Researcher: The target is a nuclear transport factor 2 family protein from Actinomycetota: MVHPNEELLRTAYGLRDRAEVGPVGQWIHDDVVWHAEGGDLQGPEQVLAMLAESDNVAGGTIAREIHALLADDEYGMVLTTVRAARGDLKYEDRQVHVYRFQDGRVIEYWGFLGDPQAAMEFWSQ

The starting design is a 64-residue minibinder: SEEIKKAIQLYKDRIALLKKIRKYFADKAEKEGDEIAKKIAKFVQKFINLLEDLLQEQIEELNS

This is the structural model for those sequences.
Amino acid sequence: MVHPNEELLRTAYGLRDRAEVGPVGQWIHDDVVWHAEGGDLQGPEQVLAMLAESDNVAGGTIAREIHALLADDEYGMVLTTVRAARGDLKYEDRQVHVYRFQDGRVIEYWGFLGDPQAAMEFWSQ
Amino acid sequence: SEEIKKAIQLYKDRIALLKKIRKYFADKAEKEGDEIAKKIAKFVQKFINLLEDLLQEQIEELNS
């Protein structure tokens, strides 16, 4: 039996890979704190805007290969390889995504990048 | 086989990364009294245990 928060993450990652970011908002808590590389984002509007901008930068090419996922009522964790391209630039890196849940919605997030410098070079332009 | 050996190395690398992440949250819990970080470190340990079980299965398959 797969935990509902595991299904939530798999569904959300599928939507994000199709650049369908808006529907992801249904699983984002109103009080979410998202510890992004450039600083904390507060609330669903800022989180969804960041996700949409990432898709805009990468022209909808962002792909997330899930290697392992574990979730329970309070936490979720995804080990993934993230790939993206823009023009001649390509990005590929291992990332670990950590989620805290409240009432079946993401209320806090941390991302751990394997190569933060590669991410900065790809995403900050 | 060579594919099983590659899988073993990938699991080892992933476990090493998760241990660094567990340490990050454990250190934060200790230094800042962060009870949420403490719970997250315990959750990361569950994930490490899952990957260690999968690694052991690959080692047993290699040696079979």

Where do they meet?

Modeller: Every structure and outcome here is a computed prediction, not a measurement. Two binder helices lie across the target's strands. The first covers target His67, Leu79, Met77, Val96, Trp110 and Phe112. The second shares Met77 and Trp110, and reaches Arg100, Tyr75 and the stretch from Ala68 to loop residue Asp72. Each trial is compared with the parent sequence, the best design so far.

Researcher: What does changing binder leucine 18 to tryptophan do, in the first helix?

Modeller: The modelled interaction gets much weaker. Leu18 rests against target Met77 and Val96, whereas the variant has no reliable placement. The large indole probably cannot fit between helix and sheet.

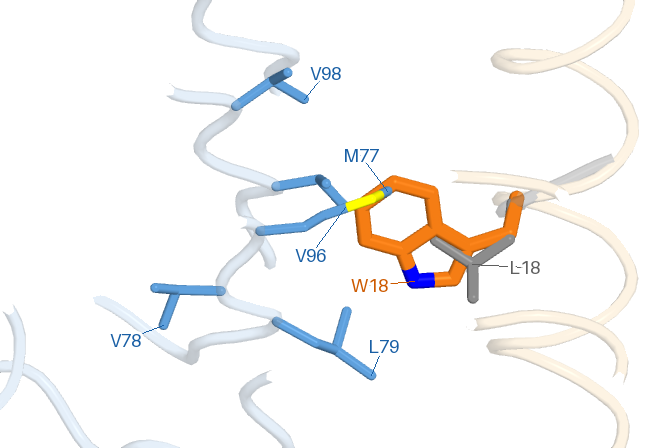
Leucine 18 to tryptophan, overlaid on the parent's pose near Met77 and Val96, with the old side chain gray, the new one orange and target residues blue. Each close-up shows one of several predicted models, with close polar atoms joined by dashes; the discussion ignores those that don't recur across predictions.

Researcher: And phenylalanine 25 to leucine, further along that helix?

Modeller: That weakens the modelled interaction. Phe25 lies against target Trp110 and Phe112, and with leucine the binder's position becomes uncertain. Leucine is still hydrophobic, but it lacks the flat ring that may suit these aromatic neighbours.

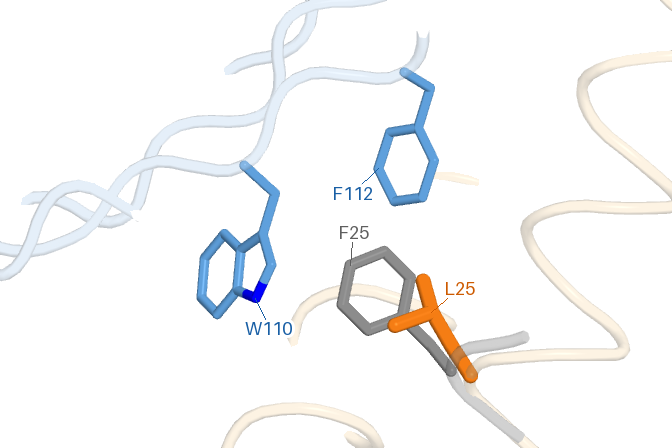
Phenylalanine 25 to leucine, overlaid on the parent's pose beside Trp110 and Phe112.

Researcher: What about isoleucine 21 to threonine?

Modeller: The modelled interaction becomes much stronger, and this is the new parent sequence. Threonine, smaller but similarly branched, keeps target Val96 and Phe112 while releasing Met77. Binder Asp13 now reaches target Arg94, and binder Leu17 reaches Gln95 and Gly114, although the second helix loses its contacts with Asp72. The first helix may be settling differently, so the gain need not come from the hydroxyl itself.

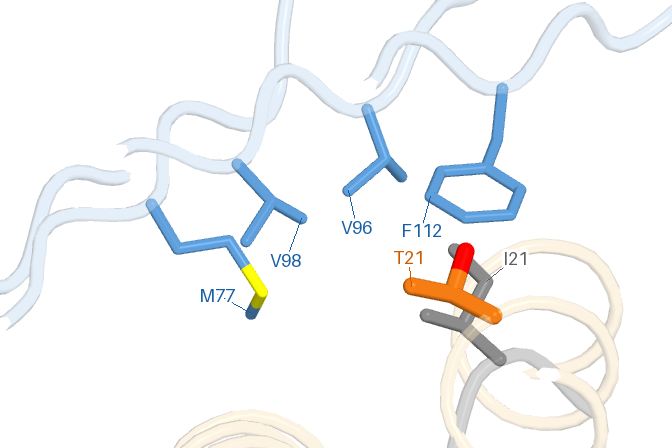
Isoleucine 21 to threonine, with Met77, Val96, Val98 and Phe112.

Researcher: What happens on changing leucine 18 to alanine?

Modeller: The modelled interaction gets stronger, so Ala18 joins Thr21 in the parent sequence. Where leucine leans on target Met77 and Val96, alanine only grazes Met77. Binder Phe43 regains target Asp72, while Leu17 loses Gln95 and Gly114, and Tyr24 loses Trp110. Taken with the tryptophan result, this suggests that space is tight here.

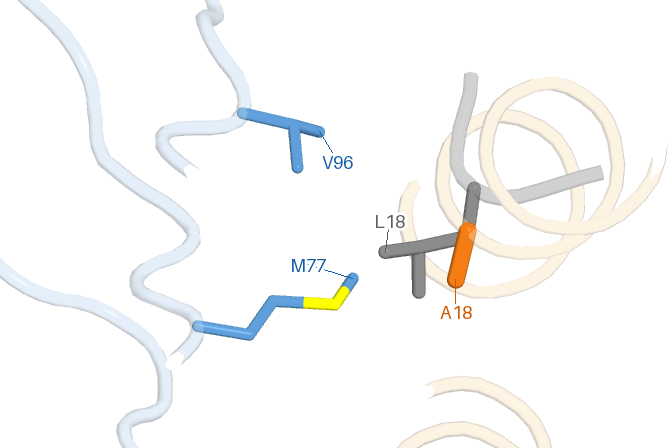
Leucine 18 to alanine, beside Met77 and Val96.

Researcher: In the second helix, how does valine 44 to phenylalanine fare?

Modeller: It leaves the modelled interaction far weaker. Val44 sits against target Met77, and the variant yields no trustworthy arrangement. A ring in that spot probably crowds the middle of the interface.

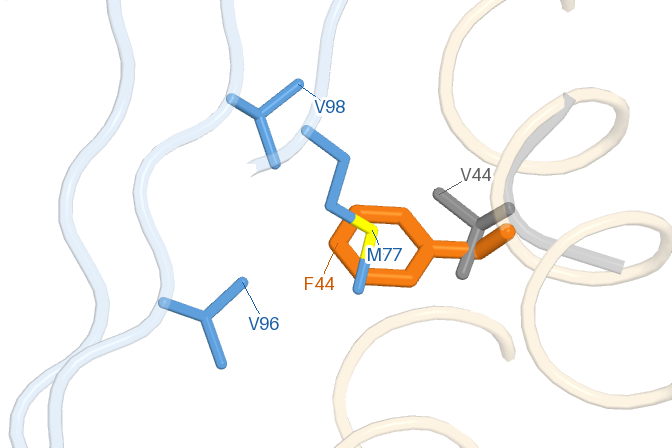
Valine 44 to phenylalanine, overlaid on the parent's pose near Met77, Val96 and Val98.

Researcher: And lysine 46 to arginine?

Modeller: The modelled interaction is essentially unchanged, and lysine stays. Lys46 only brushes target Leu70 and Asp72, while arginine rests on Leu70 and forms a salt bridge with Asp72. Exposed charge pairs often add little, because water competes for both partners, and that may apply here.

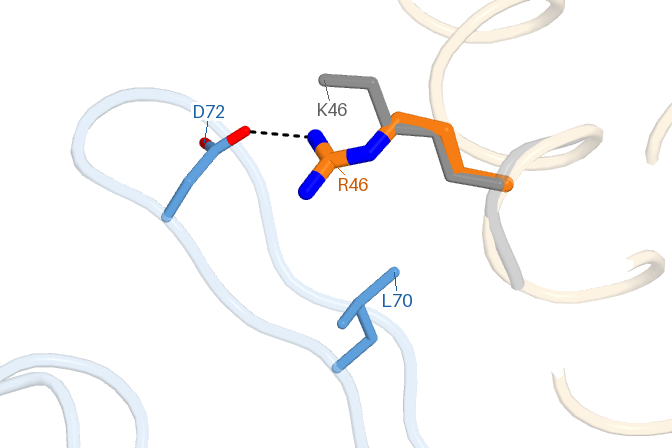
Lysine 46 to arginine, with Leu70 and Asp72.

Researcher: What comes of leucine 51 to valine?

Modeller: There is no real change in the modelled interaction, so the substitution is not kept. Leucine skims target Ala68 and Leu79, and valine skims only Ala68. Elsewhere, binder Asp13 trades its salt bridge with target Arg94 for a backbone hydrogen bond. Such light contact at position 51 seems to leave little to lose.

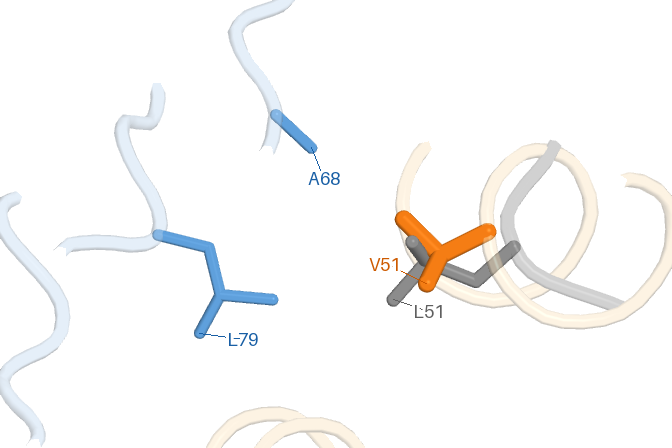
Leucine 51 to valine, near Ala68 and Leu79.

Researcher: And leucine 51 to tryptophan?

Modeller: Here the modelled interaction gets much weaker. Tryptophan makes fuller contact, pressing against target Ala68, Met77 and Leu79. However, binder Phe43 loses Leu70, Phe47 loses Ala68, and Arg14 moves its hydrogen bond to the backbone of target His67. The ring appears to win its contacts at its neighbours' expense.

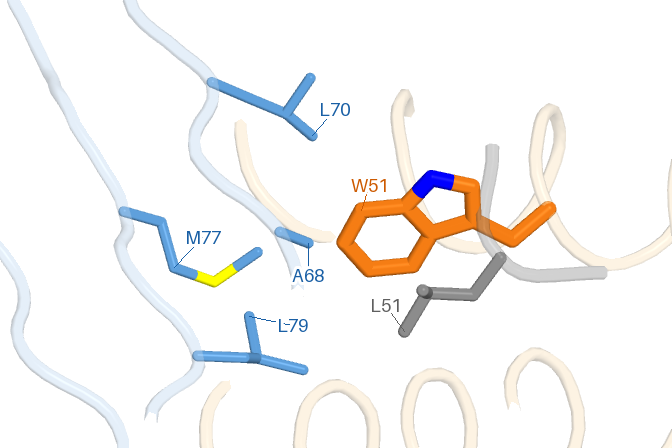
Leucine 51 to tryptophan, with Ala68, Leu70, Met77 and Leu79.

Researcher: What does phenylalanine 25 to leucine do now that the parent sequence carries Thr21 and Ala18?

Modeller: It weakens the modelled interaction sharply. Phe25 nestles among target Val98, Trp110 and Phe112, but the variant adopts a different pose, with Leu25 against Met77. The ring may help fix the binder's orientation.

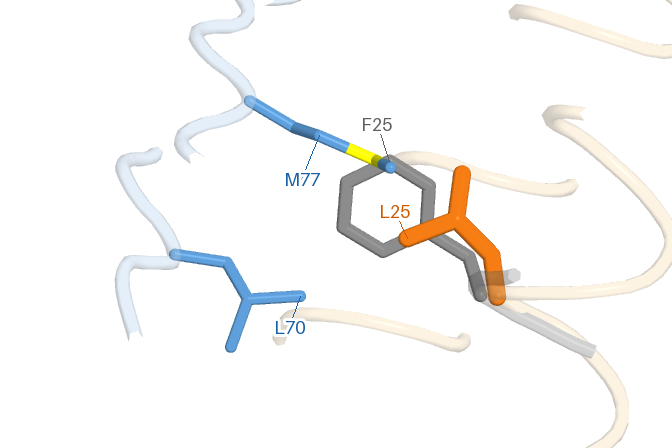
Phenylalanine 25 to leucine, with the parent overlaid on the new pose near Leu70 and Met77.

Researcher: How about phenylalanine 47 to tyrosine, in the second helix?

Modeller: The modelled interaction becomes far weaker. Phe47 sits among target Ala68, Leu69, Leu70, Met77 and Leu79, and the tyrosine variant cannot be placed with confidence. That nonpolar patch probably offers the added hydroxyl neither room nor a hydrogen-bond partner.

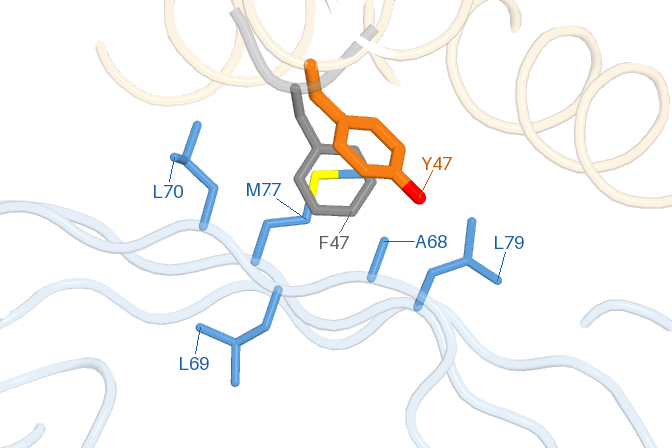
Phenylalanine 47 to tyrosine, overlaid on the parent's pose among Ala68, Leu69, Leu70, Met77 and Leu79.

Researcher: And threonine 21 to asparagine?

Modeller: A weaker modelled interaction results. Asparagine touches target Met77 in place of Val96 and Phe112. The binder also loses the salt bridge from Asp13 to target Arg94 and the hydrogen bond from Arg14 to His67. An amide, lacking threonine's methyl group, is probably too polar for these surroundings.

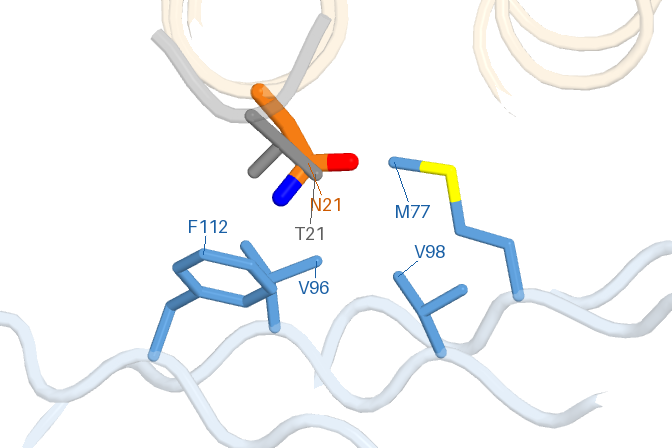
Threonine 21 to asparagine, with Met77, Val96, Val98 and Phe112.

Researcher: What follows from phenylalanine 47 to valine?

Modeller: The modelled interaction weakens greatly. The binder shifts, and Val47 meets target Phe112, away from the patch around Leu70 and Leu79 that phenylalanine covers. Given the tyrosine result too, that patch seems to need a side chain both large and wholly nonpolar.

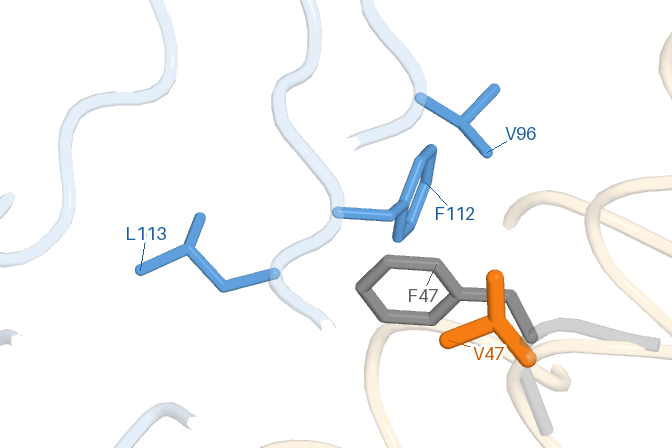
Phenylalanine 47 to valine, with the parent overlaid on the new pose near Val96, Phe112 and Leu113.

Researcher: What about leucine 50 to glutamine?

Modeller: The modelled interaction holds about level, and leucine stays. Both side chains lie against target Leu70, perhaps because glutamine's methylene groups can stand in for leucine. The hydrogen bond from binder Arg14 to target His67 disappears without evident cost.

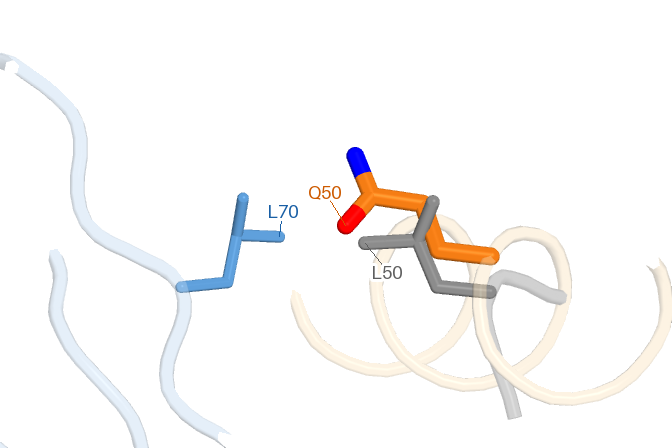
Leucine 50 to glutamine, beside Leu70.

Researcher: And phenylalanine 25 to valine?

Modeller: That makes the modelled interaction much weaker. In place of a ring seated against target Val98, Trp110 and Phe112, there is a short branch, and no dependable pose emerges. Like leucine, valine apparently cannot cover this aromatic corner.

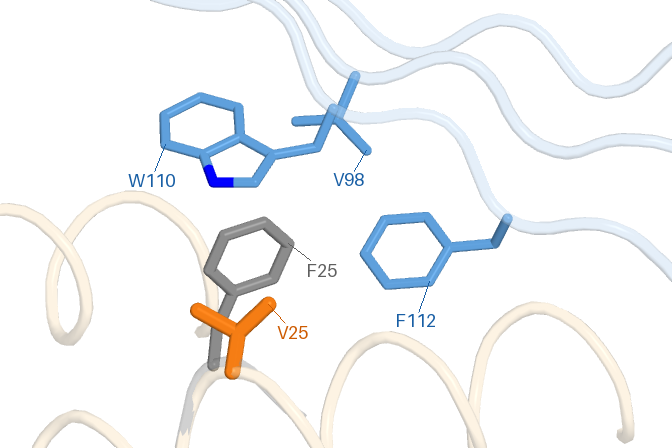
Phenylalanine 25 to valine, overlaid on the parent's pose near Val98, Trp110 and Phe112.

Researcher: How does phenylalanine 43 to leucine turn out?

Modeller: The modelled interaction is considerably weaker. Phe43 spans target Leu70, Ala71, Asp72, Tyr75, Gly76 and Met77, on either side of a loop. Leucine retains only Tyr75 and Met77, and binder Asp13 loses its salt bridge with Arg94. A broad ring seems necessary to bridge that surface.

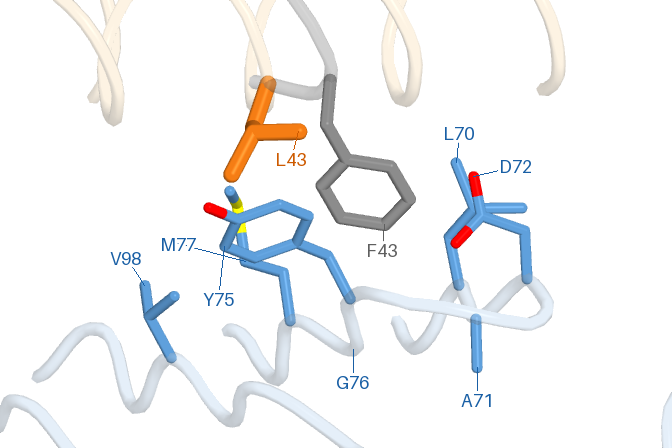
Phenylalanine 43 to leucine, with Leu70, Ala71, Asp72, Tyr75, Gly76 and Met77.

Researcher: In the first helix, what does arginine 14 to glycine do?

Modeller: It strengthens the modelled interaction, and Gly14 enters the parent sequence. Arginine hydrogen-bonds to target His67 and lies against Leu79, whereas glycine scarcely reaches Leu79. Binder Leu10 now meets His67, and Leu17 adds Gln95 and Phe112, though Thr21 loses Val96. Glycine usually destabilises helices, but removing the long side chain may let these leucines settle against the target.

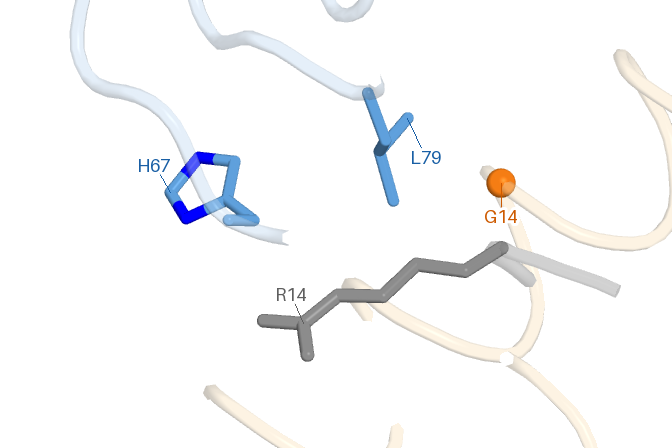
Arginine 14 to glycine, near His67 and Leu79.

Researcher: And threonine 21 to isoleucine, restoring the starting residue?

Modeller: The modelled interaction stays much the same, so threonine remains. Thr21 touches target Met77 and Phe112, isoleucine touches Val96 and Phe112, and binder Leu17 loses Gly114. The contacts do not explain why threonine's earlier advantage has gone. Possibly Ala18 and Gly14 relieve the same crowding.

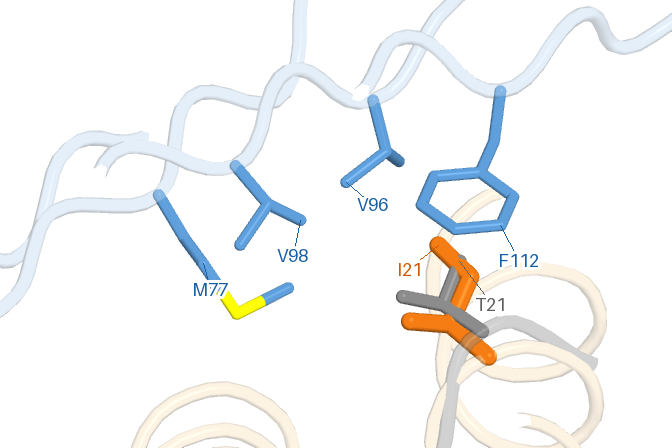
Threonine 21 to isoleucine, with Met77, Val96, Val98 and Phe112.

Researcher: Which design comes out best overall?

Modeller: The one combining isoleucine 21 to threonine, leucine 18 to alanine and arginine 14 to glycine. Its modelled interaction is much stronger than the starting design's, and its interface is predicted with confidence.

Its sequence is: SEEIKKAIQLYKDGIALAKKTRKYFADKAEKEGDEIAKKIAKFVQKFINLLEDLLQEQIEELNS

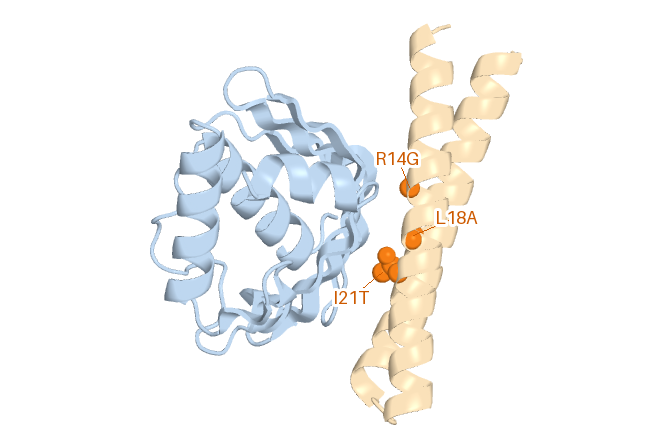
The whole final complex, with the target pale blue, the binder pale orange and side chains that differ from the start as orange spheres.

Researcher: So what does this target want from a binder?

Modeller: The predictions favor phenylalanines as anchors on a largely hydrophobic sheet. Binder Phe25 sits against target Val98, Trp110 and Phe112, Phe43 spans Leu70 to Met77, and Phe47 covers Ala68 to Leu70 and Met77 to Leu79. Smaller aliphatic replacements weaken the modelled interaction at each position, as does tyrosine at 47.

Along the first helix, they favor small residues facing the sheet: glycine at 14, alanine at 18 and a compact branched side chain at 21. Threonine or isoleucine serves there once the other two are small. Around these, binder Leu10 meets target His67, Asp13 pairs with Arg94, and Leu17 lies against Gln95, Val96 and Phe112 to Gly114, though none of those binder positions is varied here.

Arginine at 46, glutamine at 50 and valine at 51 are tolerated without predicted gain. The predictions argue against asparagine at 21, and strongly against bulky rings at 18, 44 and 51, where the fit appears too tight for them.